User: The target is the actinomycete protein ArsC: MTTTAQTTPQVVFACVRNGGRSVISRVLTEHYAGGRVIALSAGTQPGDHIHPEVAAVLEKLGLDTSGEQPKLLTRDTVAASTMAITLGCGEECPYVPGVKYVDWPVADPGGQDEDTVREIIADLDSRVRNLLVELVPDIKLPPSVLDER

The starting design is a 92-residue minibinder: NKNLSDEERKEALRERFEKEMEKMFEFVKKRMIRKGLEDQIDDLREQVNEKSEEFKEYLENEDFEDVFEFDVEYIDKKGKKIIQNVIFLFNQ

Here is the predicted structure of the unmutated complex.
Amino acid sequence: MTTTAQTTPQVVFACVRNGGRSVISRVLTEHYAGGRVIALSAGTQPGDHIHPEVAAVLEKLGLDTSGEQPKLLTRDTVAASTMAITLGCGEECPYVPGVKYVDWPVADPGGQDEDTVREIIADLDSRVRNLLVELVPDIKLPPSVLDER
Amino acid sequence: NKNLSDEERKEALRERFEKEMEKMFEFVKKRMIRKGLEDQIDDLREQVNEKSEEFKEYLENEDFEDVFEFDVEYIDKKGKKIIQNVIFLFNQ
Repeated sequence: MTTTAQTTPQVVFACVRNGGRSVISRVLTEHYAGGRVIALSAGTQPGDHIHPEVAAVLEKLGLDTSGEQPKLLTRDTVAASTMAITLGCGEECPYVPGVKYVDWPVADPGGQDEDTVREIIADLDSRVRNLLVELVPDIKLPPSVLDER
Repeated sequence: NKNLSDEERKEALRERFEKEMEKMFEFVKKRMIRKGLEDQIDDLREQVNEKSEEFKEYLENEDFEDVFEFDVEYIDKKGKKIIQNVIFLFNQ
């Protein structure tokens, strides 16, 4: 009864539309984390669907996007998170004291060709893998999804 | 915490608010420096100090909620007002 309990870290990835960068980050985090990090995504002005060009490249990489639906970033989601990672929503994301905020200055994949989307995914893959090592120091990461193509 | 008097709880909230406001100030300041807006950092500090005083008054209100929400603002290089919404939750 004296062991220190550890809670599962929760990260919310937020962008404007919740159709590109935040979805990529959530999907990659879920893929690598093995249930040791809870990854959510949301948008400050969510669109109707994830960007088809993003979904197509993620699916070519073996990552399922069928459950990804843009949704509004809420105060409750941010407050429940250990960390909020902003991906282009800047000042539109409210500040909730007690939550750690990090800004990832990553290019917007919306409307970009496949090679550009892949480059953006590669950037986020590197950031997500580094984040997971920080959040879960003993994590054993599988090879990058980009290596297995 | 249920085992604290009302005054002890309010003092704990004031202390946490001040600590968290310093973190929020540094977050916004870092963004402002990146945008070349150093000349407005003193104004940001004044806004945060004012909100800290408003928070103390808010806690003296019998009907306050478990949240204190406010905005701080600055002007970008193009003259556009930039607003950072801040939502302090008592039950954190």

How does it sit?

Expert: Its second strand pairs with the backbone of target Tyr95, while its first helix lies across target Glu91, Tyr95, Pro97 and Tyr101. Binder Arg31 and Lys35 form salt bridges with that glutamate. All structures and binding outcomes here are computer predictions, not measurements.

User: What happens with lysine in place of the binder's Glu20?

Expert: It is predicted to bind far worse. In the first helix, Glu20 rests against target Pro97 and hydrogen-bonds to the Gly98 backbone. Lysine reverses the charge and cannot accept a hydrogen bond, which may matter, but no reliable binding arrangement emerges.

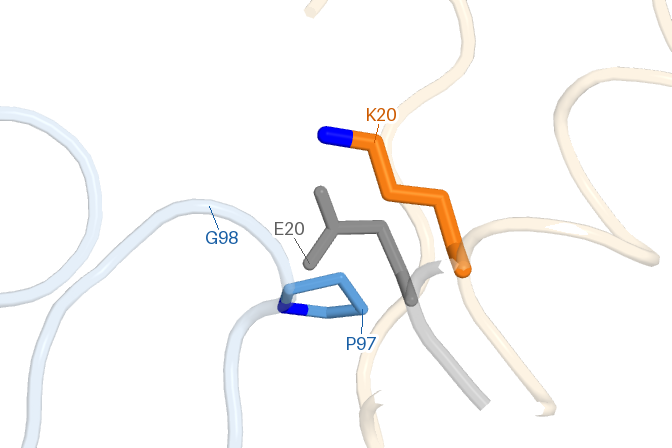
Lysine (orange) in place of Glu20 (gray), with target Pro97 and Gly98 (blue). Here and below, any dashes link polar atoms that lie close in one sampled model; the text counts only contacts that most of the models share.

User: And threonine in place of Glu20, with glutamine in place of Leu89?

Expert: Predicted binding is much worse than for the starting design. Leu89, on the second strand, originally lies against target Arg75. The variant cannot be placed with confidence, and neither substitution can be blamed alone.

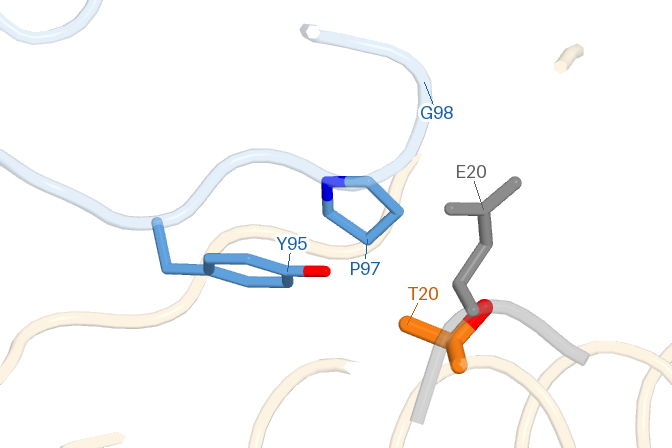
Threonine in place of Glu20, near target Tyr95, Pro97 and Gly98.

User: What about phenylalanine in place of Glu20, plus aspartate in place of Val67?

Expert: This pair is also predicted to bind far worse. Val67, on the first strand, only grazes target Arg75, so losing Glu20 is a plausible cause, but the docking is uncertain and the effects cannot be separated.

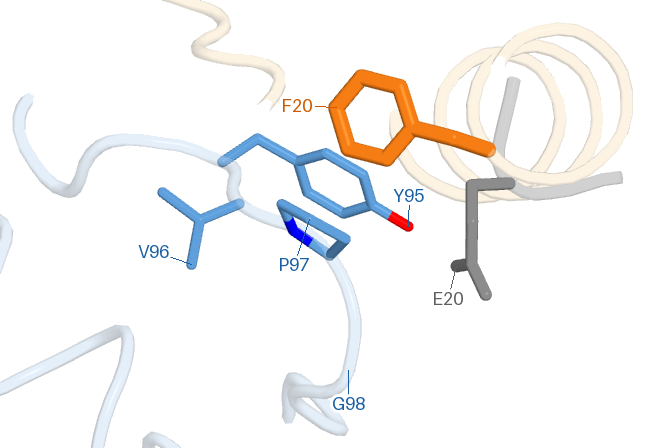
Phenylalanine in place of Glu20, beside target Tyr95, Val96, Pro97 and Gly98.

User: Serine in place of Ile83?

Expert: This variant is predicted to bind better and becomes the incumbent, the design that further substitutions build on. Either residue at this second-strand position only brushes target Glu91. Binder Phe27 gains contact with target Asp103, but nothing local explains the improvement.

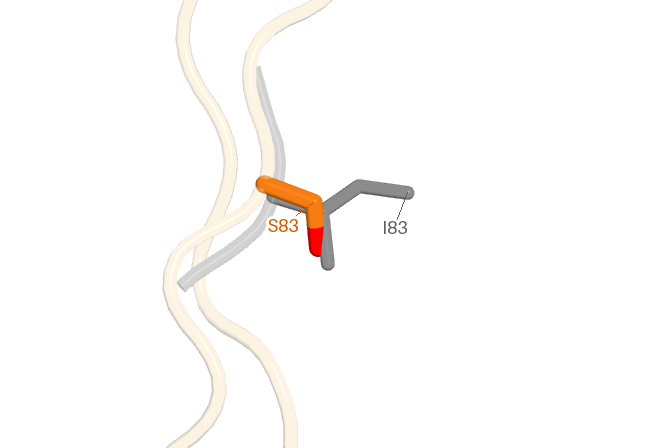
Serine in place of Ile83, with no target residue close enough to draw.

User: How does asparagine in place of Gln84 fare?

Expert: Far worse than the incumbent, by prediction. Gln84 reaches from the second strand to target Glu91 and Tyr95 and hydrogen-bonds to the Cys93 backbone. Asparagine, one carbon shorter, merely skims Glu91, suggesting that the amide needs its full reach. Binder Phe27 and Tyr74 also lose packing.

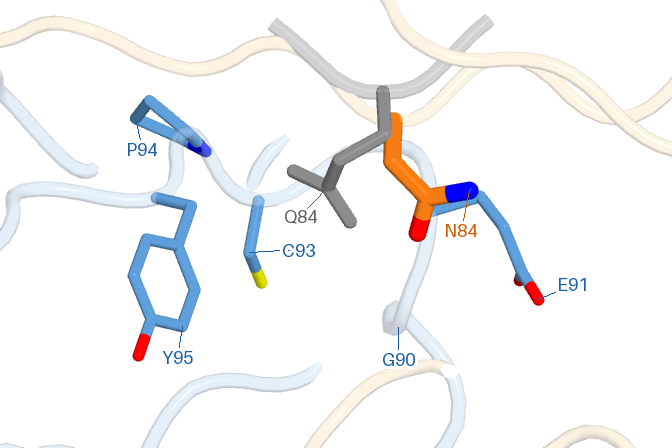
Asparagine in place of Gln84, among target Gly90, Glu91, Cys93, Pro94 and Tyr95.

User: Tyrosine in place of Val86?

Expert: The prediction is much worse binding. Valine fits against target Tyr95 and Pro97, between the binder residues that pair with the target backbone. A bulky ring may crowd that pairing, though there is no dependable structure to confirm it.

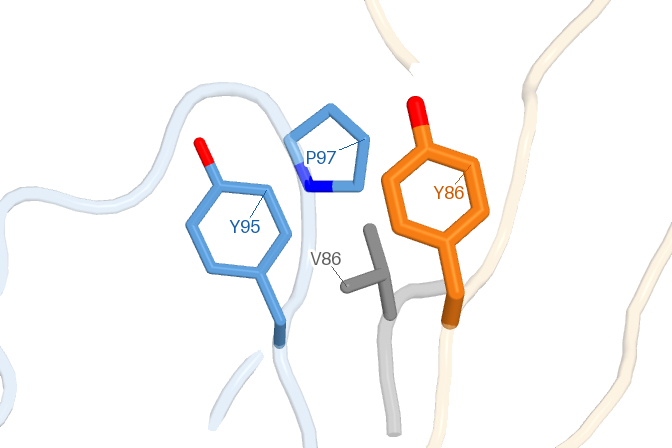
Tyrosine in place of Val86, with target Tyr95 and Pro97.

User: Aspartate in place of Glu69?

Expert: Predicted binding is about the same, so the incumbent stays. Glu69, on the first strand, forms a salt bridge with target Arg75. The shorter aspartate keeps the charge without a lasting contact, so the bridge itself seems dispensable.

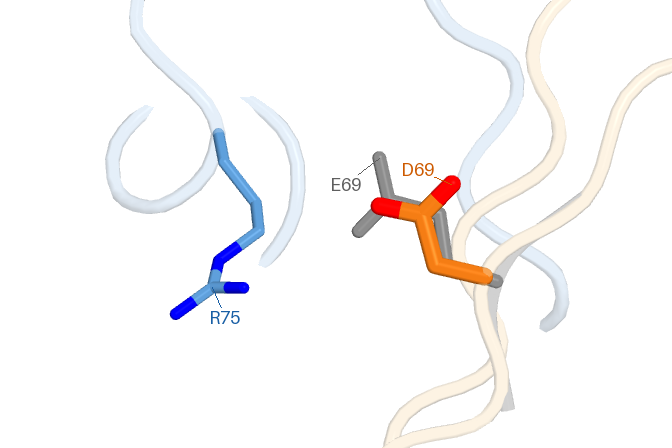
Aspartate in place of Glu69, with target Arg75.

User: What does glutamine in place of Arg34 do?

Expert: It leaves predicted binding essentially unchanged and is not kept. From the first helix, Arg34 bridges to target Asp103 and leans on Pro105. Glutamine does neither, and binder Phe27 loses contact with target Val102 and Asp103, suggesting that this patch contributes little.

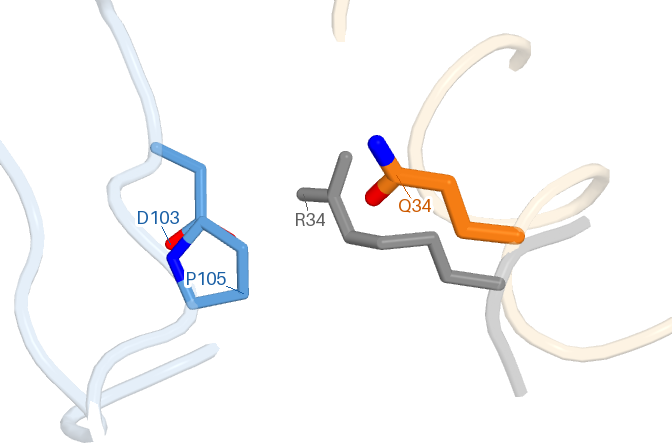
Glutamine in place of Arg34, near target Asp103 and Pro105.

User: Leucine in place of Glu20?

Expert: This variant is predicted to bind far worse. Leucine sits against target Pro97 and Gly98 but cannot make glutamate's hydrogen bond, and binder Phe27 parts from target Asp103. Packing alone apparently cannot replace the acidic group.

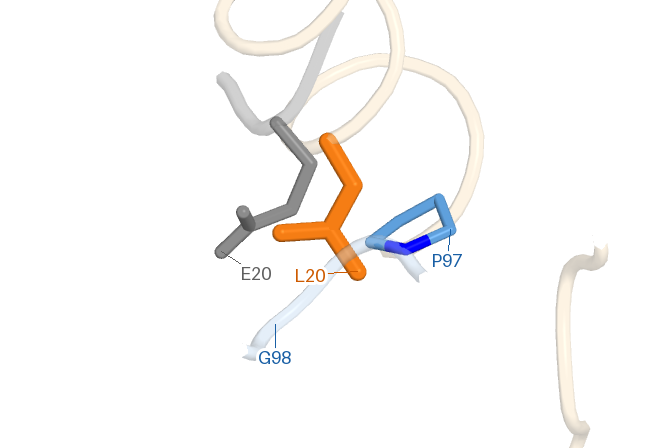
Leucine in place of Glu20, beside target Pro97 and Gly98.

User: Tyrosine in place of Lys23?

Expert: No real change in binding is predicted, and the incumbent stands. Both side chains at this first-helix position scarcely reach target Tyr95, so the ring adds no appreciable packing.

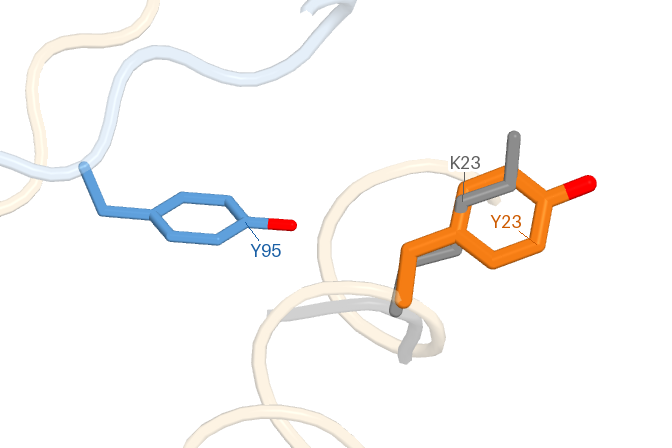
Tyrosine in place of Lys23, with target Tyr95.

User: And tyrosine in place of Leu89?

Expert: Binding is predicted to be better, and the substitution is carried forward. In the incumbent, leucine only grazes target Ala79 and Val96, whereas tyrosine settles against both. Its larger ring probably covers this nonpolar patch more fully, although binder Phe27 loses contact with target Asp103.

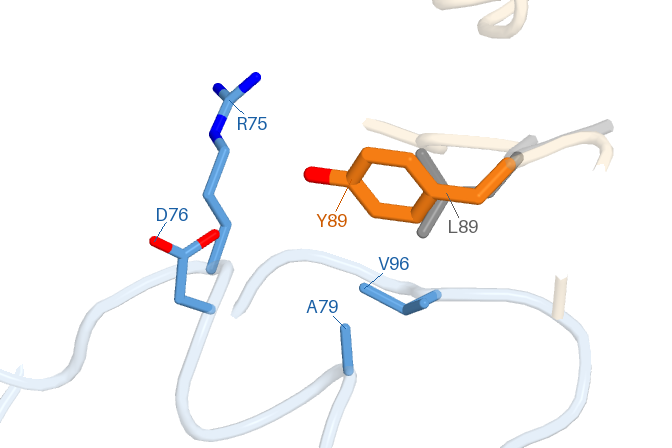
Tyrosine in place of Leu89, among target Arg75, Asp76, Ala79 and Val96.

User: What about proline in place of Lys23, together with phenylalanine in place of Met24?

Expert: The pair is predicted to bind better, and both join the incumbent. Position 23 remains marginal, while Phe24, like methionine, lies against target Tyr95 and hydrogen-bonds to it through its own backbone. Binder Gln84 and Val86 lose their packing against that tyrosine, and binder Glu20 loses its hydrogen bond to target Gly98, so that bond alone may not explain glutamate's value. Aromatic packing could help, or proline could reshape the helix, but neither substitution can take sole credit.

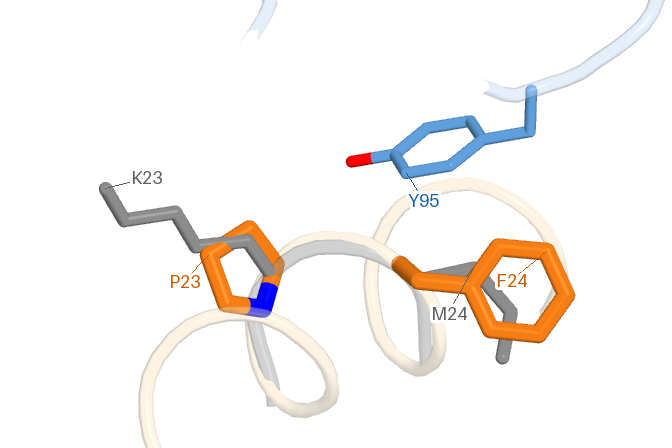
Phenylalanine in place of Met24 and proline in place of Lys23, with target Tyr95.

User: Alanine in place of Glu69?

Expert: Worse binding is predicted, so glutamate stays. Alanine gives up the salt bridge to target Arg75. Aspartate loses it too without penalty, which suggests that negative charge here helps even without steady contact.

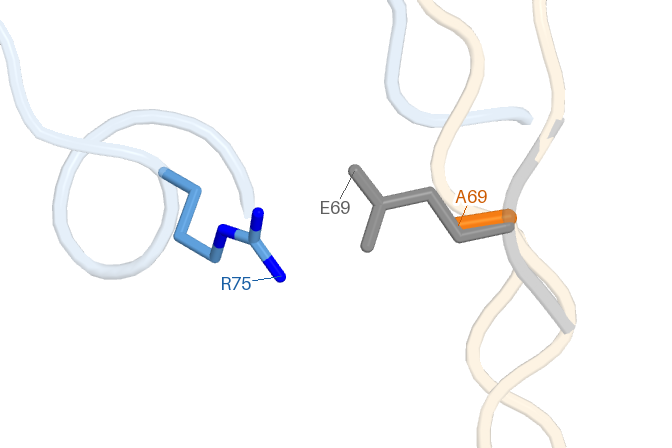
Alanine in place of Glu69, with target Arg75.

User: Lysine in place of Ile82?

Expert: It is predicted to bind better, giving a new incumbent. Isoleucine rests against target Glu91 from the second strand; lysine keeps that packing and adds a salt bridge, a likely source of the gain. Binder Arg31 also picks up a hydrogen bond to the backbone of target Gly90.

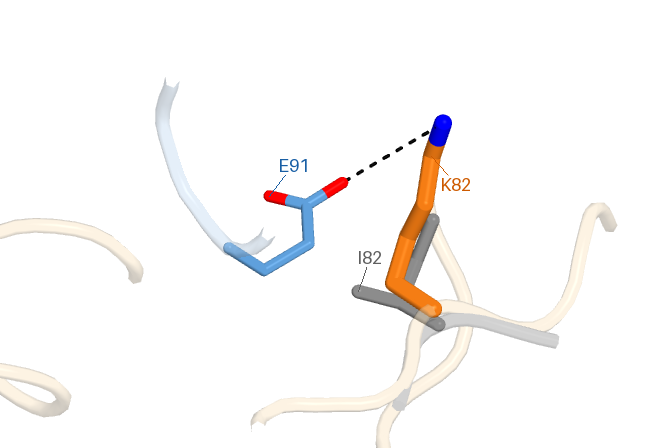
Lysine in place of Ile82, beside target Glu91.

User: Aspartate in place of Ser83?

Expert: Predicted binding holds level, and serine is retained. Both residues hardly meet target Glu91, perhaps explaining why the added negative charge is tolerated.

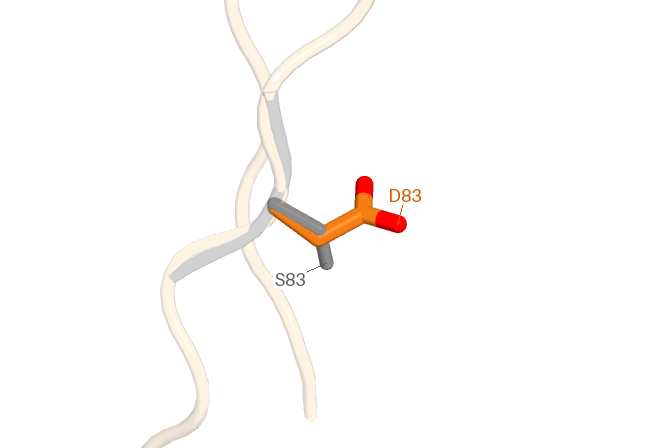
Aspartate in place of Ser83, with no target residue near enough to show.

User: Isoleucine in place of Pro23?

Expert: The variant is predicted to bind about as well, so proline remains. Either residue only skims target Tyr95. Elsewhere contacts are traded: binder Glu20 regains its hydrogen bond and Val86 its packing against target Tyr95, while binder Phe24 and Arg31 lose hydrogen bonds and Phe27 leaves target Val102. Proline itself therefore seems unnecessary.

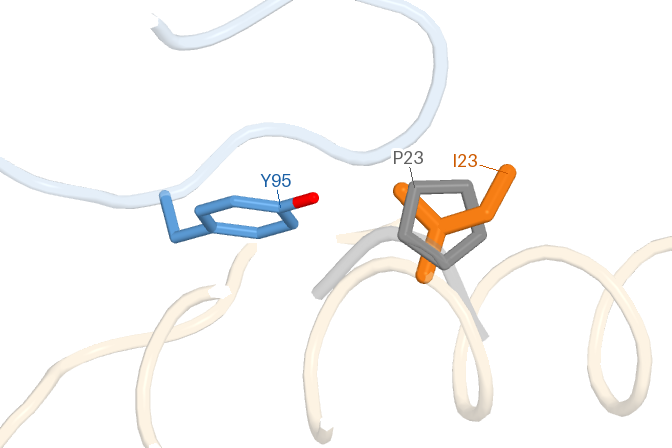
Isoleucine in place of Pro23, with target Tyr95.

User: Which design comes out best overall?

Expert: The incumbent carrying Pro23, Phe24, Lys82, Ser83 and Tyr89 is predicted to bind far better than the start, with a confidently modelled interface. Its sequence is: NKNLSDEERKEALRERFEKEMEPFFEFVKKRMIRKGLEDQIDDLREQVNEKSEEFKEYLENEDFEDVFEFDVEYIDKKGKKKSQNVIFYFNQ

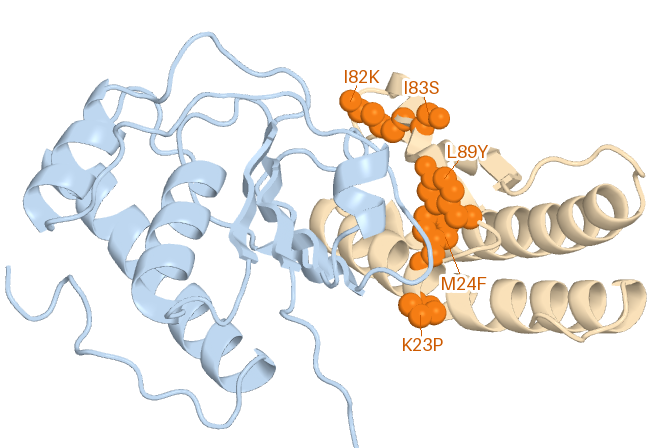
The whole final complex, with the target pale blue, the binder pale orange and side chains that differ from the start as orange spheres.

User: What does this target want from a binder?

Expert: The predictions favor a strand that pairs with the backbone of target Tyr95 through binder positions 85 and 87, with compact valine between them and glutamine at 84 reaching the target's Cys93 backbone. They favor positive side chains around target Glu91, notably lysine at binder position 82, and tyrosine at 89 against target Ala79 and Val96. Binder Phe24 and Phe27 cover target Tyr95, though their individual contributions are untested. Glutamate is preferred at binder position 20, an acidic residue at 69 and a small polar one at 83, while 23 and 34 tolerate the substitutions tried. The predictions argue against replacing Glu20, shortening Gln84, putting a bulky ring at 86 or removing the charge at 69.